How do you grip a helical surface where a charged aspartate sits among a tryptophan, a leucine and small alanines? The carboxylate needs polar partners, its neighbours offer nonpolar surface, and any backbone covered along the way needs hydrogen bonds to replace those it made with water. That is the problem posed by this site on a DUF503 domain-containing protein from Kitasatospora, approached here with a 93-residue minibinder.

The target sequence, which may be one domain of the protein: MNARYVVAVQLTGPPARDRNPHPATVVDLLWAHATTADRLDHVRAPALVTADELELVVLLRAESASDAARTAEGLFSRATRSPALSGWHTAALSVLPLATLDS

The starting binder: SLLRVIIRFPSPDSSAPRPILLRLIVEPDPADPDRVRPVEASNLDGELSPADRAASERFLGEYRPRILDEAARYYREHLRDGESRDAFQFRPA

Computed backbone of the complex, before any changes:
Amino acid sequence: MNARYVVAVQLTGPPARDRNPHPATVVDLLWAHATTADRLDHVRAPALVTADELELVVLLRAESASDAARTAEGLFSRATRSPALSGWHTAALSVLPLATLDS
Amino acid sequence: SLLRVIIRFPSPDSSAPRPILLRLIVEPDPADPDRVRPVEASNLDGELSPADRAASERFLGEYRPRILDEAARYYREHLRDGESRDAFQFRPA
């Protein structure tokens, strides 16, 4: 019924004067805000980003790329309302269907 | 090889603006390789009120067997393959 999509999401935060959240805490907040309808299968935090930018990659199942984008946007919107991510917001989002790798 | 179990449930205070968000860290049980044991429990989003702390303790006590069973299964299914999946969400129903 659903296809797997890889969604890359860029978060931008305040300048790195203050302590930034650990990438693992961001991953945990995404899981905490996920619902079963999000069909979230995996979250990866990147190792190398600037102090005011984070790129996260989520793997989720959806009926279309548009649905995957909407689902990821909603999930990140909910998670960035957490006090732990105060000042962070979604700056960009890109969707690639994992199942479209045909050769 | 620590696993983070993420839990979300409603605050018992019906006027509370946010759910309770917990993290339970577990590790393989050295006495039983088919089981896990808890290492630490904490909240993700600041200090809990006394009522929310009590609700958290009740939740963890009530669901502990299911949480640990699911975490042990997660180790077997995901960590054997060398893929790094170090967190998942527990849902009580």

On the target, the site comprises the helical stretch from A24 to H33, then A34 to T36, the strand residue H42, and a loop carrying S82, P83 and A84. Every structure below, and every gain, loss or tie, is a computational estimate rather than a measurement. Each step is compared with the parent sequence, meaning the best design up to that point, and all substitutions are in the binder.

Step 1 is A41V, in the binder's third strand. This variant should bind the target more tightly than the parent sequence, according to the prediction. Neither alanine nor valine makes a steady target contact, so the interface offers no direct explanation. Valine's branched side chain generally suits strands and may help steady the fold. V41 is carried forward.

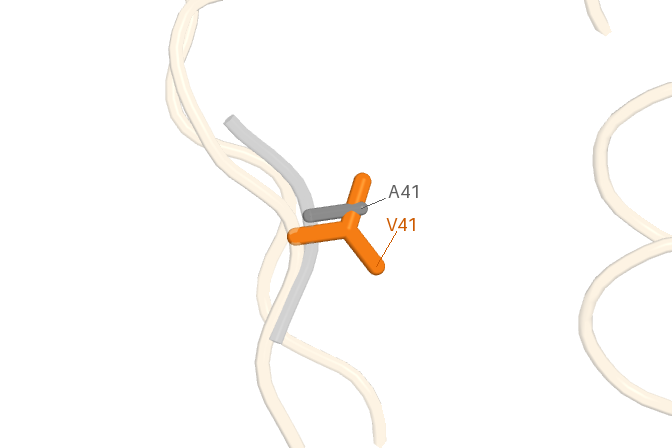
A41V, with no target residue close enough to draw; in the close-ups the old side chain is gray, the new one orange and target residues blue. Only one of the repeated predictions is pictured each time, with dashes for its possible hydrogen bonds; only those that persist from model to model count as bonds in the text.

Step 2 is Y74H, in the binder's helix. Judged against the parent sequence, its predicted hold on the target is firmer. The position has no lasting contact with the target with either ring in place. Any benefit from the smaller, more polar histidine is presumably indirect. H74 joins V41 in the parent sequence.

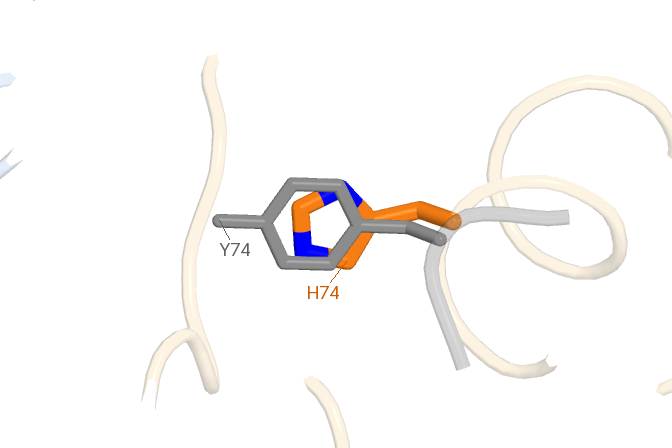
Close-up of Y74H, with no target residue near enough to appear.

Step 3 pairs two loop substitutions, R18M and R91L, and gives a large loss in predicted affinity. Binder R18 packs against target P83, whereas methionine only grazes target H33. Binder R91 hydrogen-bonds to the backbone of target A34, which a leucine side chain cannot do; it merely brushes T36. Both changes give up a contact and a positive charge, so this step alone cannot divide the blame. Neither is kept.

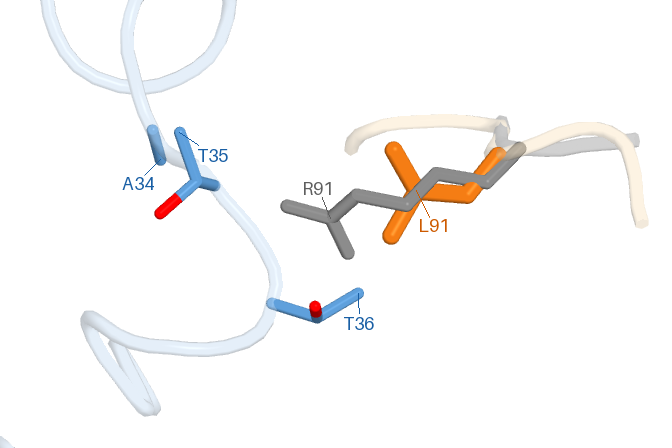
Close-up of R91L with target A34, T35 and T36.

Step 4 is A87L, in the fourth strand. In short, it is a major predicted setback. The alanine lies lightly against target V27, D28 and W31, and with leucine there is no reliable model of the complex. A light contact can look like room to grow, but the likely reading is that this space is too tight for a larger, branched side chain. A87 stays.

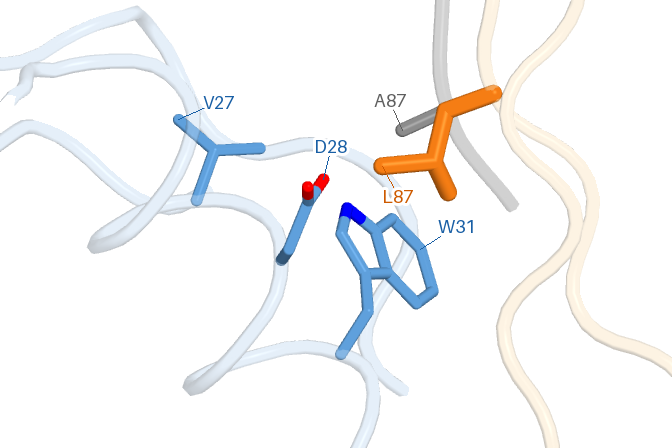
Close-up of A87L with target V27, D28 and W31.

Step 5 is R18M by itself. With this substitution, the complex is expected to form far less readily. Once again, packing on target P83 gives way to a glancing contact with H33. Methionine is long and flexible, but apparently cannot stand in for arginine here. R18M is thus enough to cause a large loss, which leaves the cost of R91L in step 3 unknown. The parent sequence keeps R18.

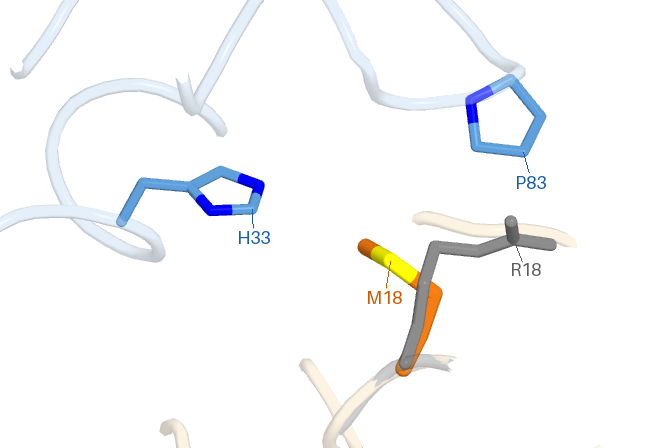
Close-up of R18M with target H33 and P83.

Step 6 is I6K, in the first strand. The variant should bind far less tightly than the parent sequence, going by the computation. Isoleucine nestles against target D28, W31 and A32, while the lysine variant yields no dependable binding geometry. Lysine might seem a natural partner for D28, but it probably brings a charge into a sheltered, largely nonpolar spot and loses isoleucine's compact fit. It is discarded.

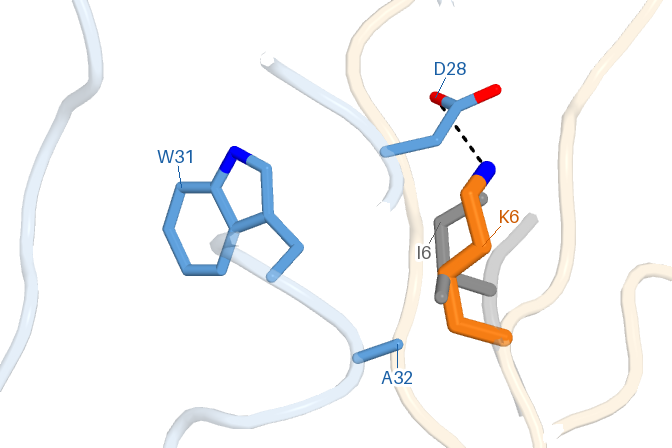
Close-up of I6K with target D28, W31 and A32.

Step 7 is D45S, in the loop after the third strand. Against the parent sequence, the modelled hold is much looser. The aspartate hydrogen-bonds to target S82, whereas serine makes no steady target contact. Elsewhere, binder R18 loses its packing on target P83, and the binder's own R85 and R4 bring their positive charges close together. Serine can form hydrogen bonds, but it is shorter and uncharged, and seems unable to secure this edge of the interface. D45 remains.

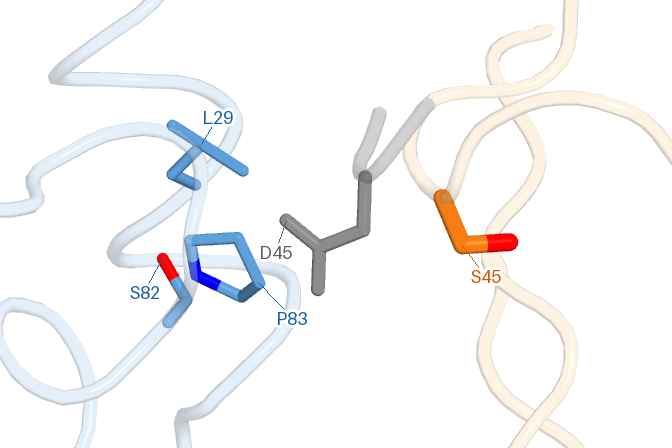
Close-up of D45S with target L29, S82 and P83.

Step 8 combines I25T in the second strand with E40S in the third, for a gain in predicted affinity. Neither position engages the target consistently, before or after. One substitution makes a branched side chain more polar and the other removes a negative charge, but the contacts do not explain the gain, and neither can be credited alone. Both go into the parent sequence, alongside V41 and H74.

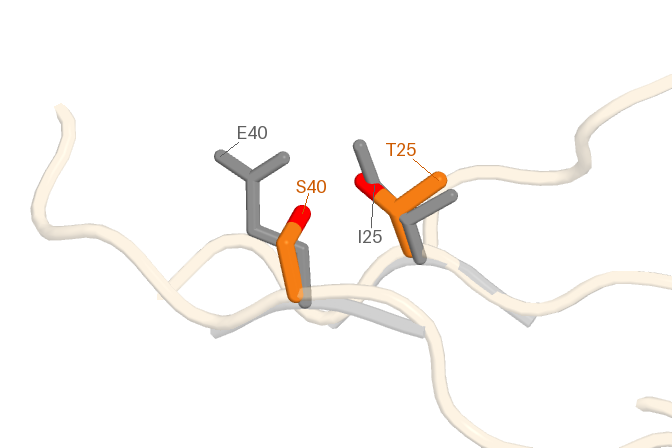
Close-up of I25T and E40S, with no target residue within drawing range.

Step 9 is F9M, in the first strand. The computed verdict is a roughly neutral change. Neither side chain has a steady target contact, even though the adjacent binder R8 hydrogen-bonds to the backbone of target A32 and A34. Neighbours in a strand usually point opposite ways, which may be why another hydrophobic residue is tolerated. With no clear gain, F9 is retained.

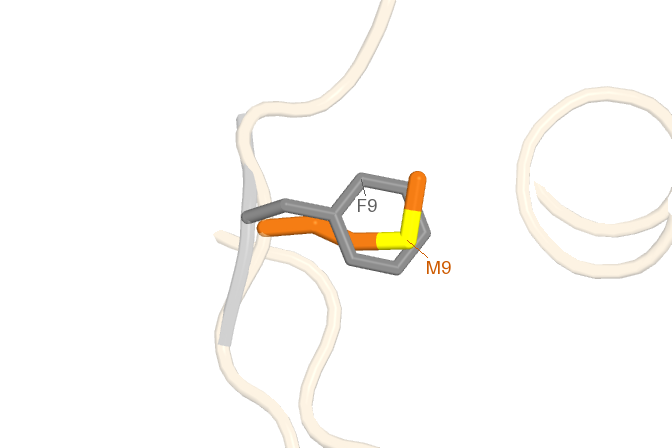
Close-up of F9M, with no target residue close enough to be shown.

Step 10 is D45A. After this substitution, the complex is predicted to form much less readily. Alanine gives up both the hydrogen bond to target S82 and the packing on P83, and binder R4 also loses touch with target A24. Taken with the serine result, this suggests that the position needs aspartate's reach, its carboxylate, or both. The parent sequence is unchanged.

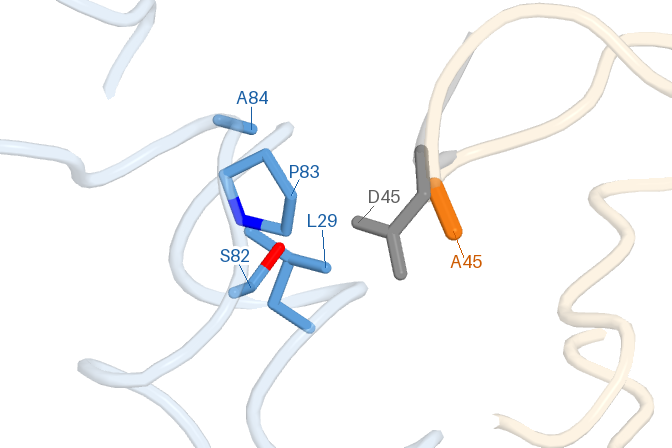
Close-up of D45A with target L29, S82, P83 and A84.

Step 11 is D81S, in the loop following the binder's helix. This variant is expected to bind about as well as the parent sequence. Neither residue makes steady contact with the target. Nearby, binder R85 gains a hydrogen bond to the backbone of target D41 but also approaches the like charge of binder R4. These effects may offset each other, or both may be minor. The substitution is not adopted.

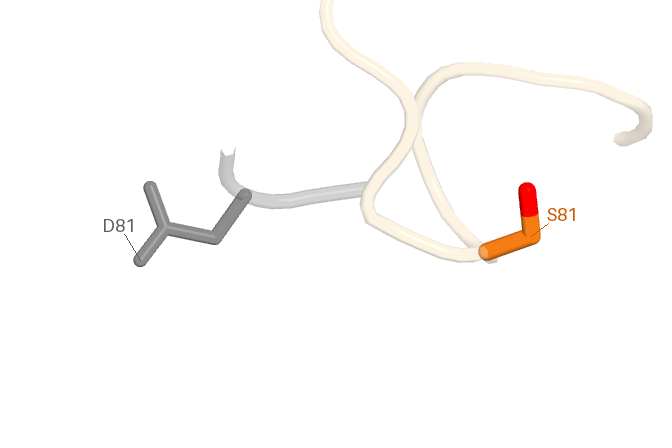
Close-up of D81S, with the old binder laid onto the new pose and no target residue near enough to draw.

Step 12 is R80A, in the same loop. Compared with the parent sequence, the predicted hold is neither appreciably firmer nor looser. This arginine has no persistent partner on the target, and neither does the alanine. Set beside R18M, the result suggests that an arginine's value depends more on its placement than on its share of the overall charge. R80 is left in place.

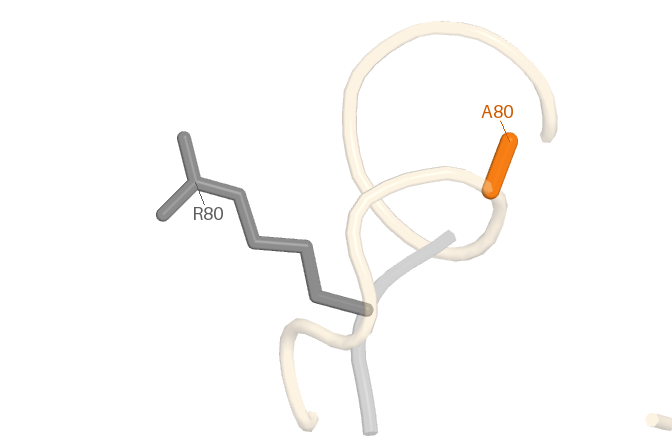
Close-up of R80A, with the old binder overlaid on the new pose and no target residue in range.

Step 13 is R23N, in the second strand, and predicted affinity drops. Arginine forms a salt bridge with target D28, and asparagine replaces it with a hydrogen bond to the same residue. Binder R91 picks up packing on target T35. A neutral amide is probably a weaker partner for the carboxylate, though keeping a polar link may be why the loss is less severe than that of I6K or D45A. R23 stays.

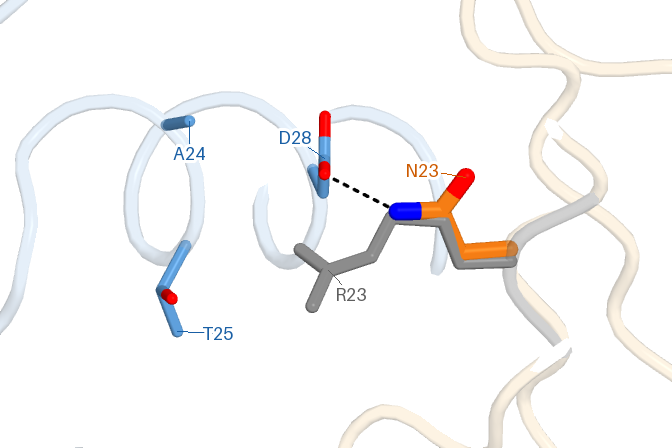
Close-up of R23N with target A24, T25 and D28.

Step 14 is F88I, in the fourth strand. It comes out as a severe setback in the prediction. Phenylalanine only skims target W31, and isoleucine loses that contact. Next door, binder Q89 also loses its hydrogen bond to the backbone of target A32. The ring's direct contribution looks small, so its larger role may be to hold this strand in position. F88 is kept.

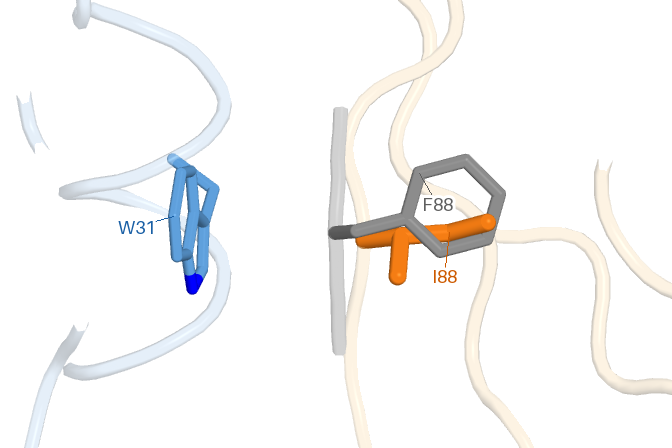
Close-up of F88I with target W31.

Step 15 is L44M, in the loop after the third strand. With methionine here, the modelled complex forms far less readily. Both side chains rest on target D28 and L29, but the neighbouring binder D45 loses its packing on target P83. The contacts only partly explain so large a loss. Leucine's branched shape may seat the loop better than a flexible, unbranched chain. The parent sequence retains L44.

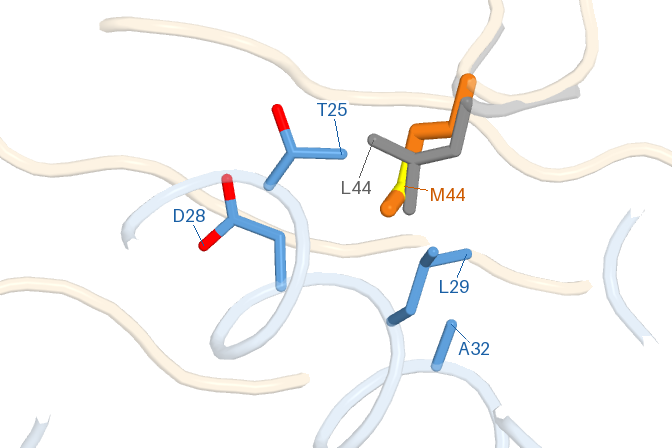
Close-up of L44M with target T25, D28, L29 and A32.

Step 16 joins R8V in the first strand with the loop substitution D45W. The variant is predicted to bind much less tightly than the parent sequence. No trustworthy arrangement of the complex emerges, so there are no new contacts to inspect. Valine cannot reproduce arginine's hydrogen bonds to the backbone of target A32 and A34, while tryptophan puts a bulky ring where a small carboxylate meets S82 and P83. Either could be responsible, and both are dropped.

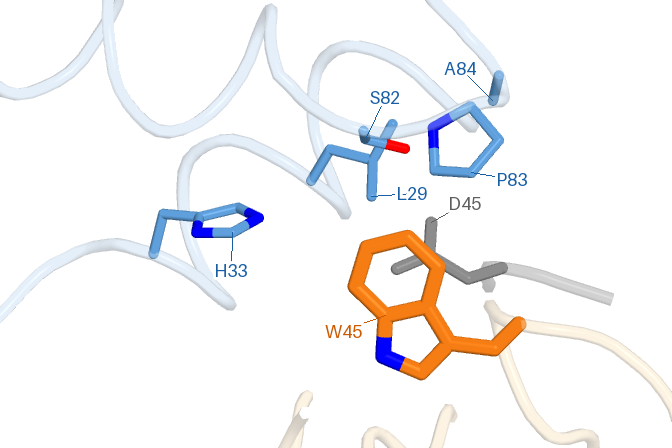
Close-up of D45W with target L29, H33, S82, P83 and A84.

Step 17 combines L21M in the second strand with the loop substitution R91S. Relative to the parent sequence, the computed hold is looser. Methionine preserves leucine's packing on target A32 and also reaches H33. Serine loses arginine's hydrogen bond to the backbone of target A34 and finds no steady replacement. That missing bond is a plausible cause, but neither substitution is tested alone. Neither is carried forward.

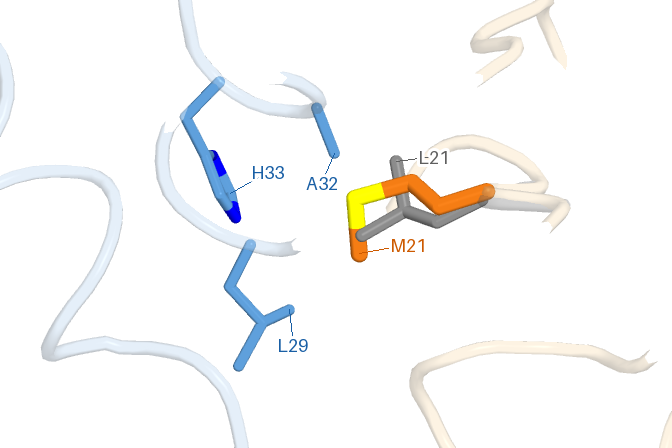
Close-up of L21M with target L29, A32 and H33.

Step 18 is R4K, in the first strand, and brings a steep fall in predicted affinity. Lysine keeps the salt bridge and the packing with target D28, but loses arginine's packing on A24. Positive charge alone appears insufficient. Arginine's longer reach and flat guanidinium group may let it cover the helix while pairing with the carboxylate in a geometry that lysine cannot match. R4 remains.

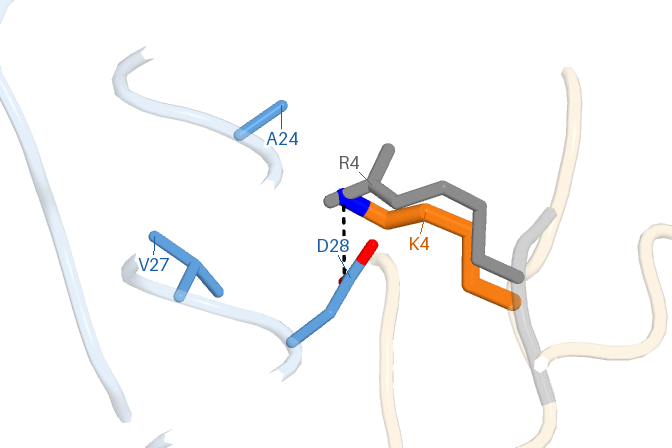
Close-up of R4K with target A24, V27 and D28.

Step 19 pairs I6V in the first strand with A87G in the fourth. The overall result is a large predicted setback. Valine still packs on target D28, W31 and A32, while glycine keeps a faint contact with W31 and loses alanine's light touch on V27 and D28. Each substitution removes a single carbon beside the same patch, which could loosen the fit, and glycine also makes a strand more flexible. Their effects cannot be separated, and neither is kept.

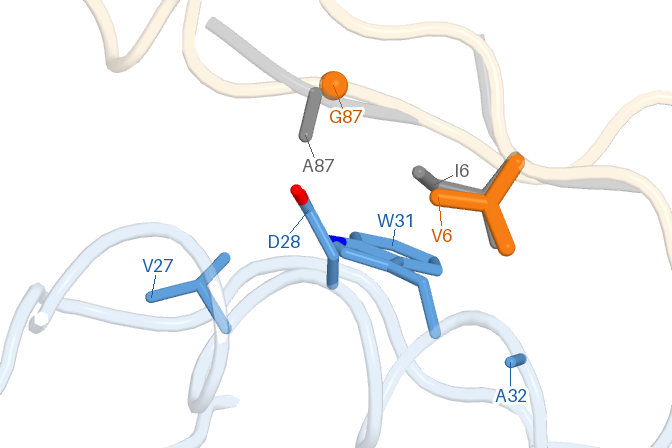
Close-up of I6V and A87G with target V27, D28, W31 and A32.

The best design overall is the parent sequence established in step 8, carrying I25T, E40S, A41V and Y74H. It is predicted to bind far better than the starting binder, with a confidently modelled interface.

Its sequence: SLLRVIIRFPSPDSSAPRPILLRLTVEPDPADPDRVRPVSVSNLDGELSPADRAASERFLGEYRPRILDEAARHYREHLRDGESRDAFQFRPA

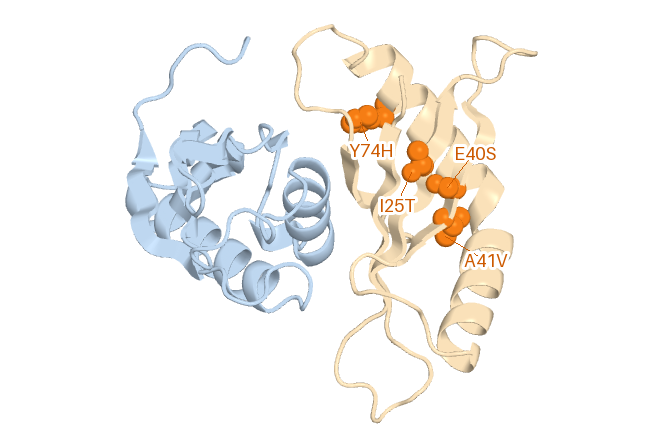
The whole final complex, with the target pale blue, the binder pale orange and the side chains that differ from the start as orange spheres.

So what does this target want? The predictions favor keeping the starting contact residues and making changes behind them, since every accepted substitution lies at a position with no steady target contact. Around target D28, they favor arginine at binder positions 4 and 23, with neither lysine at 4 nor asparagine at 23 an adequate replacement. Against the helix face from V27 to A32, they favor closely fitted nonpolar residues: I6, L44 and a small A87, with aromatic F88 apparently supporting the strand. At the target's S82 and P83, they favor binder D45 and R18.

The modelled interface also uses long polar side chains, binder R8, Q89 and R91, to hydrogen-bond to the target backbone at W31, A32 and A34. Binder L21 covers target A32, and binder R85 packs against and hydrogen-bonds to target H42. These look worth preserving, although none is tested by a single substitution.

The predictions argue against a charge at binder position 6, extra bulk at 87, shrinking 6 and 87 together, and trimming the aspartate at 45. They also warn against assuming that a conservative swap is safe at this interface: R4K and L44M keep their main partners on the target and still lose a great deal of predicted affinity.